The target is a DUF3024 domain-containing protein from Pseudonocardia.

Target sequence: MPMPKEYQPLLSRWCAERVPEQARGSLQVAYTIHGDEITIVERRPPTYPELNSAWSATPVARLRYNAPEKGLWRIYLPTGGDEPGWKRYDHSPASTLEPLLDEIAADPTSIFWG

Starting minibinder sequence: SSEEFVRAMIAAIERLERYVRNFDISGLSPEDQEEYRREAEKQLAFLESMKEYLRAFVESPEARGIKDEKEFRKAFRAFLEKNQ

Predicted structure:
Amino acid sequence: MPMPKEYQPLLSRWCAERVPEQARGSLQVAYTIHGDEITIVERRPPTYPELNSAWSATPVARLRYNAPEKGLWRIYLPTGGDEPGWKRYDHSPASTLEPLLDEIAADPTSIFWG
Amino acid sequence: SSEEFVRAMIAAIERLERYVRNFDISGLSPEDQEEYRREAEKQLAFLESMKEYLRAFVESPEARGIKDEKEFRKAFRAFLEKNQ
């Protein structure tokens, strides 16, 4: 299923808005799209650049199409611990993309950015 | 300061509340409209609860001396875990 064309500039703008201009040398927020999933990551410079020059990519949130709800998405959290994976964020209904991005940005429990 | 971060978070939460209340569901099936209304009511109650916790947090010892947003969010999350 093709992603609507307007999602990419929306996600790019939203990601840029997460980071103050003066912090962009030490923090980036980025997204990837794979099939019916959008993954938001936080990237930071390596702690020991002489050993590894690659920026980190730490998962923040994932949005998955909720197929029964026709074009509606849900938010997922990265799970920590022994089994890497994703669990549903239960504080938001399935919705279109913009309100879910606003929920991630507001982060009322501080679980996404804390 | 924690006061500034709490003020900003409450403002962001209030924008979410307005968005949730005004979201146009007329294009969804009647079944999906009903589900949205039920879950939106639950979300609004959750958001109100989070504002109450933020107000309590800003008055707590855990909120003192915080200088950046990452530090603030870690402290607030820990506060929530203790005070649910």

All complexes described here are computed models, and every binding outcome is a prediction drawn from them, not a measurement.

## Mutant 1: A40S and K70G

A40S in the binder's helix 2, with K70G in helix 3, ranks worse than the starting design. Position 40 only grazes target Pro93 either way. Binder Lys70, despite lying near the target's positive Arg44, hydrogen-bonds to the backbone of target Trp113, whereas glycine makes no lasting contact. Glycine may also loosen the helix, but neither replacement is tested alone.

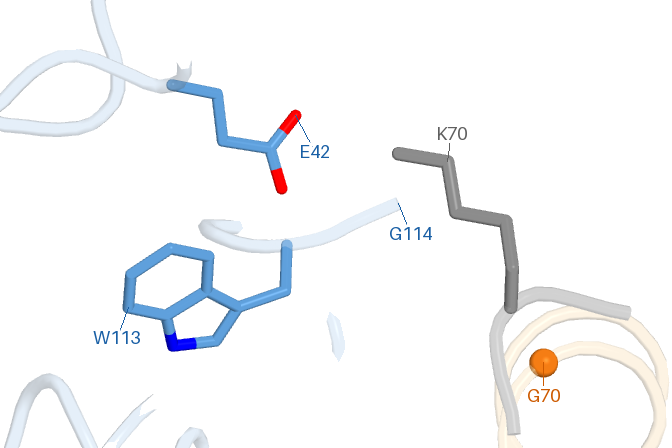
K70G, with the old side chain in gray, the new residue in orange, and target Glu42, Trp113 and Gly114 in blue. Here and below, any dashes link polar atoms that lie close in one sampled model; the text counts only contacts that most of the models share.

## Mutant 2: I13M and R77Q

I13M in helix 1 and R77Q in helix 3 leave predicted binding about the same, so the start remains the running best. Methionine rests against target Pro108 as isoleucine does, while glutamine only brushes target Ser110 and Ile111, where arginine packs. Binder Lys70 also loses its bond to target Trp113, suggesting that this bond is not essential.

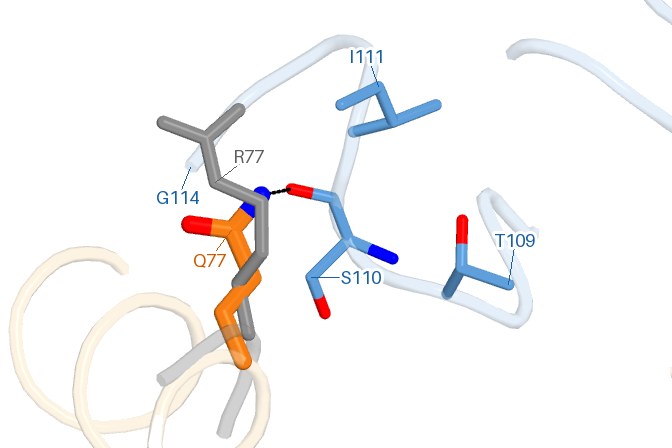
R77Q beside target Thr109, Ser110, Ile111 and Gly114.

## Mutant 3: A40D and F46M

The helix 2 pair A40D and F46M is far inferior by the score. In the running best, binder Phe46 lies against target His91, Pro108 and Thr109, and binder Ala40 skims target Pro93. The mutant cannot be placed reliably on the target, so its contacts are unknown. Losing the aromatic ring or adding a charge at the interface could each be responsible.

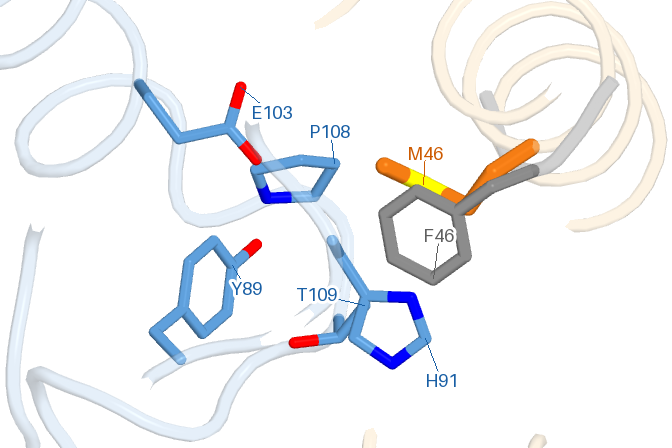
F46M with target Tyr89, His91, Glu103, Pro108 and Thr109.

## Mutant 4: E39N

E39N, alone in helix 2, is predicted to impair binding. Binder Glu39 forms a salt bridge with target Arg74 and touches target Pro93. The shorter, neutral asparagine keeps only the proline contact, and binder Tyr36 slips off that same proline. The charge pair probably matters.

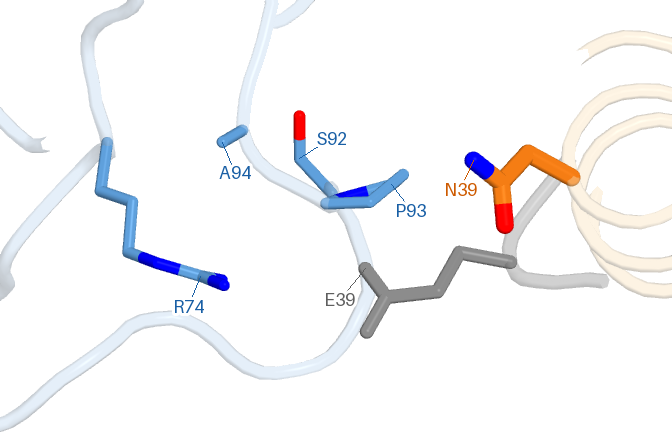
E39N near target Arg74, Ser92, Pro93 and Ala94.

## Mutant 5: K42A and K74H

K42A in helix 2, with K74H in helix 3, ranks better, and this mutant becomes the running best. Position 42 has no persistent contact before or after, and binder His74 touches target Gly114 more lightly than the lysine does. The contacts do not explain the gain.

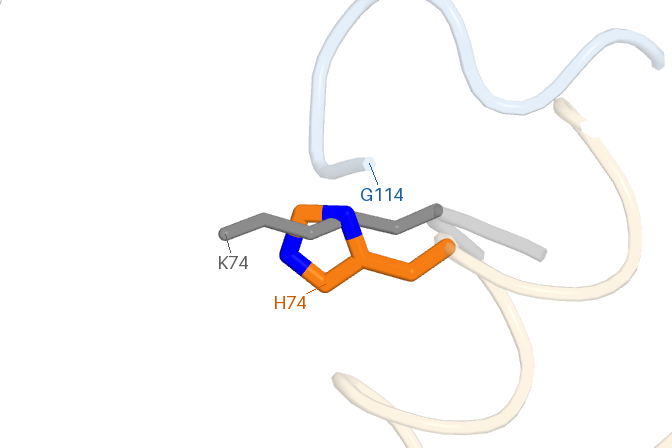
K74H next to target Gly114.

## Mutant 6: K70Y

With K70Y in helix 3, predicted binding is weaker. Tyrosine removes the like-charge pairing with target Arg44, but gives up the bond to target Trp113 and only skims the surface. Hydrogen bonds from binder Tyr19 to target Asp102 and from binder Arg73 to target Ser110 also disappear, so the cost may be spread across the interface.

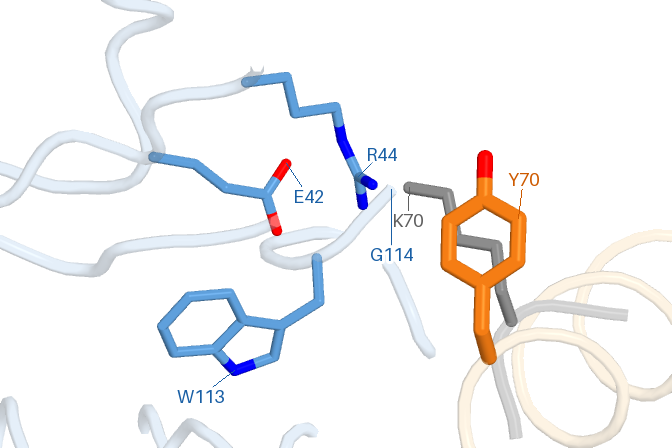
K70Y among target Glu42, Arg44, Trp113 and Gly114.

## Mutant 7: F23L and L80R

F23L, in the loop after helix 1, and L80R in helix 3 are together expected to reduce affinity greatly. Binder Phe23 lies against target Leu72 and Thr96, which the smaller leucine fails to hold. Binder Arg80 keeps the contact with target Thr109 and adds a hydrogen bond to its backbone. Elsewhere, bonds to target Ala106 and Trp113 and one salt bridge to target Arg74 are lost, apparently outweighing what is gained.

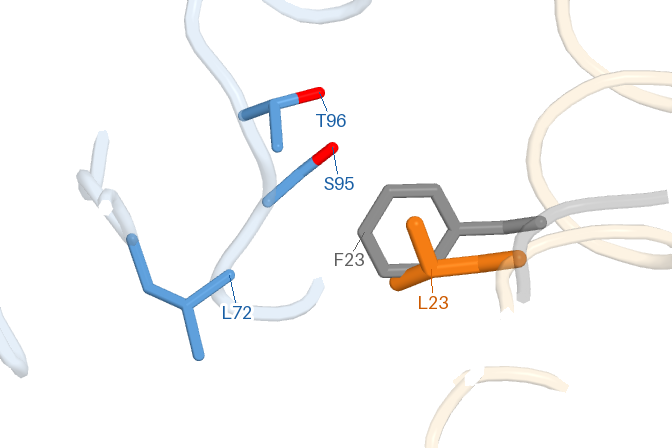
F23L beside target Leu72, Ser95 and Thr96.

## Mutant 8: E39Y

E39Y in helix 2 ranks far worse than the running best. Like asparagine, tyrosine meets target Pro93 but loses the salt bridge to target Arg74. Binder Met9, Phe23 and Leu28 lose packing too, although binder Lys70 gains a salt bridge with target Glu42. The bulky ring may shift the binder, compounding the missing charge.

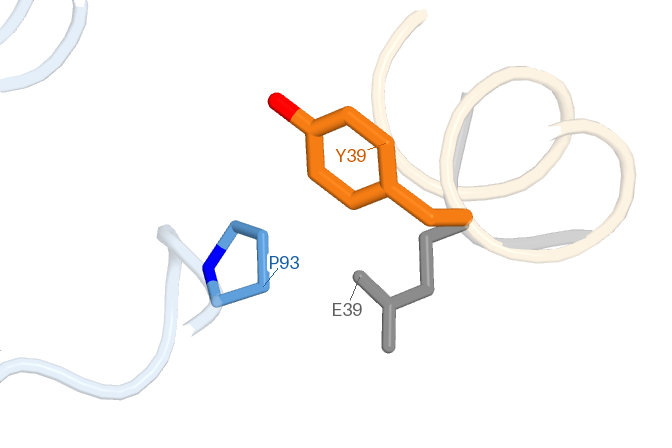
E39Y near target Pro93, with the old binder overlaid on the new pose.

## Mutant 9: Y19R and E35I

Combining Y19R in helix 1 with E35I in helix 2 is inferior by the score. Binder Arg19 trades tyrosine's hydrogen bond to target Asp102 for a salt bridge, but isoleucine forfeits the bridge from binder Glu35 to target Arg74. Binder Met9 and Phe46 also come away from target Pro108. A new charge pair does not guarantee a net gain.

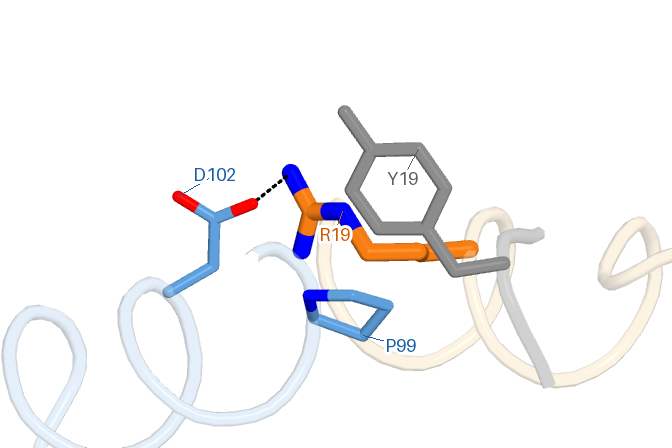
Y19R with target Pro99 and Asp102.

## Mutant 10: Q43H

Q43H in helix 2 is predicted to improve binding and is carried forward. Histidine preserves both of glutamine's hydrogen bonds, to the backbone of target His91 and to target Glu103, and adds target Ser92 to its packing against His91 and Pro93. A flat, polar ring plausibly fits this loop more snugly. Binder Lys70 also no longer sits close to target Arg44.

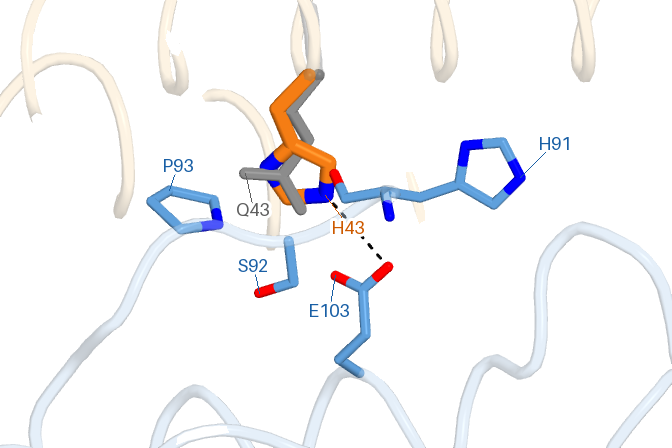
Q43H among target His91, Ser92, Pro93 and Glu103.

## Mutant 11: Y19D and F79W

The mutant carrying Y19D in helix 1 and F79W in helix 3 is superior by the score and becomes the running best. Aspartate keeps the contact with target Pro99 but brings a like charge near target Asp102, while position 79 engages the target in neither form. Any benefit may be indirect, since binder Arg15, Leu16 and Phe23 gain packing against target Asp102, Pro108 and Ser95, respectively. Binder His43 loses its backbone bond, however, and neither replacement can be credited alone.

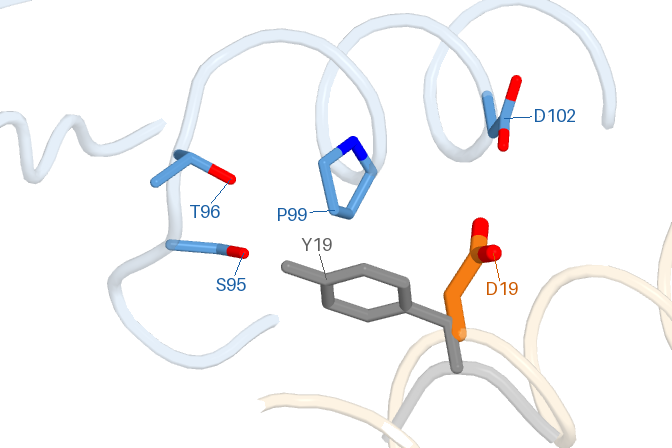
Y19D near target Ser95, Thr96, Pro99 and Asp102.

## Mutant 12: L16V

L16V in helix 1 ranks about level with the running best and is not kept. Valine still meets target Asp102 and Glu103 but, being shorter than leucine, misses target Ala106 and Pro108. The salt bridges of binder Arg15 and Glu35 vanish as well, so all these lost contacts appear dispensable.

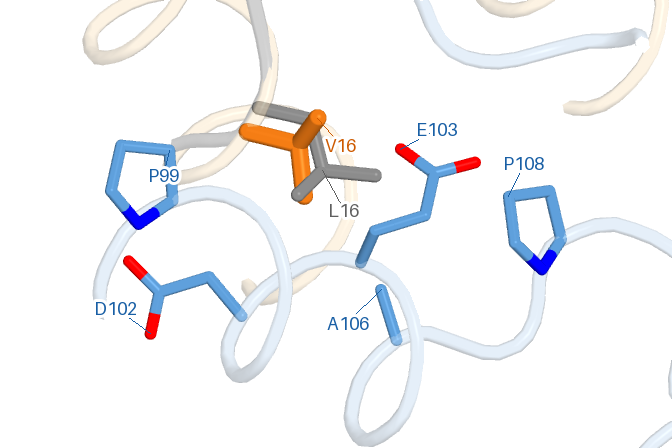
L16V with target Pro99, Asp102, Glu103, Ala106 and Pro108.

## Mutant 13: F23M and H74V

F23M in the loop and H74V in helix 3 leave expected affinity essentially unchanged, and the running best stands. Methionine retains phenylalanine's contact with target Ser95 but not Thr96, while valine sits more firmly than histidine against target Gly114. Both replacements may be tolerated, or their effects may cancel.

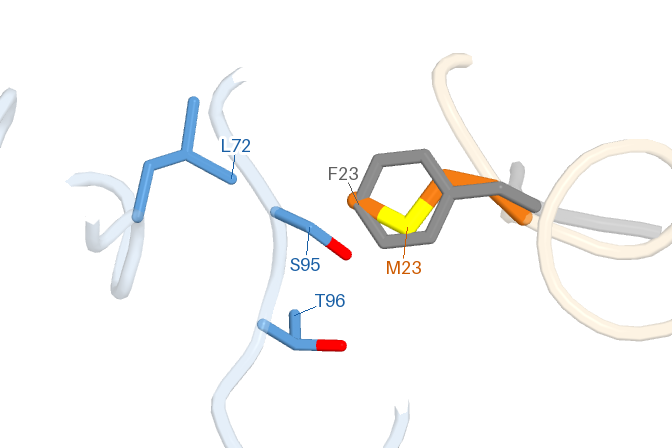
F23M beside target Leu72, Ser95 and Thr96.

## Mutant 14: F46Q and L80D

With F46Q in helix 2 and L80D in helix 3, predicted binding is weaker. Glutamine hydrogen-bonds to target His91 but abandons target Pro108 and Thr109, and aspartate loses leucine's hold on that threonine. Binder Ile13 and Met50 also leave target Pro108. This patch seems to prefer nonpolar cover, though the two replacements cannot be separated.

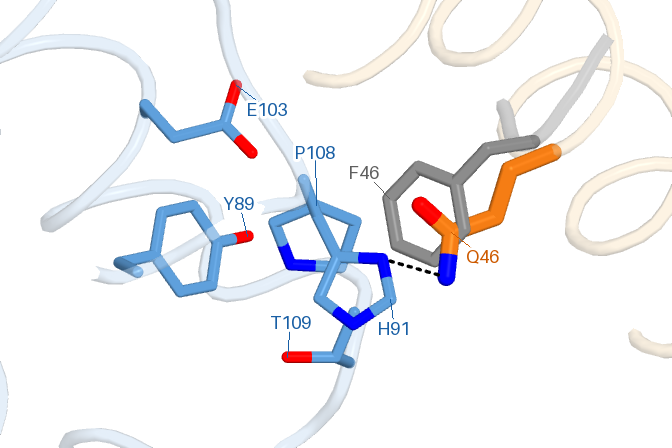
F46Q among target Tyr89, His91, Glu103, Pro108 and Thr109.

## Mutant 15: E39Q and F76V

E39Q in helix 2, paired with F76V in helix 3, is predicted to impair binding severely. Glutamine has glutamate's length without its charge, so the salt bridge to target Arg74 becomes a hydrogen bond, and binder Glu35 loses its own bridge to that arginine. Valine touches target Ser110 where phenylalanine touches Thr109. The result fits a preference for negative charge at position 39, although F76V may contribute.

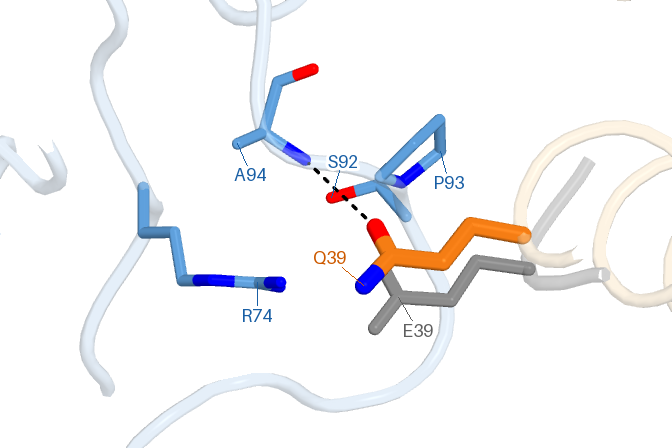
E39Q near target Arg74, Ser92, Pro93 and Ala94.

## Mutant 16: L16S and F76G

L16S in helix 1 with F76G in helix 3 ranks about the same, and neither is retained. Serine exchanges leucine's broad packing for a hydrogen bond to target Glu103, and glycine gives up the contact with target Thr109. Neither large side chain seems essential, though the new bond may offset some loss.

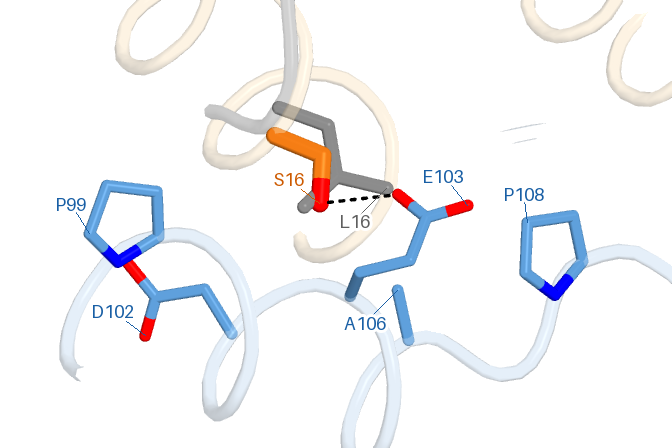
L16S with target Pro99, Asp102, Glu103, Ala106 and Pro108.

## What the target wants

The best design overall is mutant 11, which carries Y19D, K42A, Q43H, K74H and F79W. It ranks far better than the start, and its interface is modelled with confidence.

Final sequence: SSEEFVRAMIAAIERLERDVRNFDISGLSPEDQEEYRREAEAHLAFLESMKEYLRAFVESPEARGIKDEKEFRHAFRAWLEKNQ

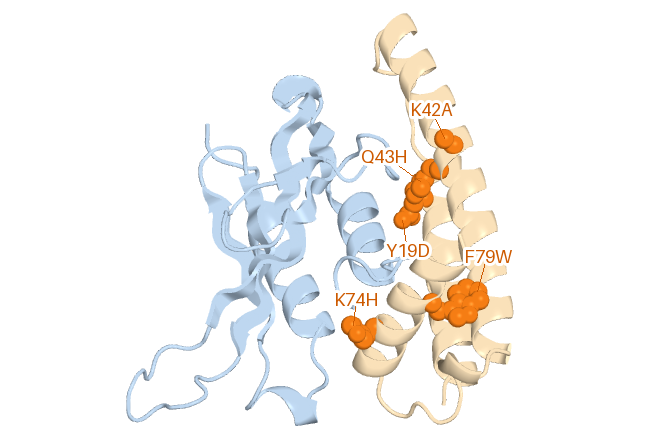
The final complex, with the target in pale blue, the binder in pale orange and side chains that differ from the start as orange spheres.

The predictions most clearly favor two residues on the binder's helix 2: negatively charged Glu39 opposite target Arg74, and His43, whose ring lies along target His91 to Pro93 while hydrogen-bonding to target Glu103. Less directly, they favor nonpolar cover over target Pro108 and Thr109, supplied by binder Phe46 and Leu80 together with Ile13, Leu47 and Met50.

On helix 3, lysine fares best of the residues tried at position 70. Binder Arg73 bonds to target Ala106, Asp107 and Ser110, but is never replaced, so its importance is untested. Binder positions 16 and 74 appear more permissive, and aspartate is accepted at 19 despite a like charge nearby.

The predictions argue against removing the charge at position 39, and against tyrosine or perhaps glycine at 70. On the evidence of paired replacements only, they also disfavor giving up the aromatic ring at 46 or placing a charge of either sign at 80.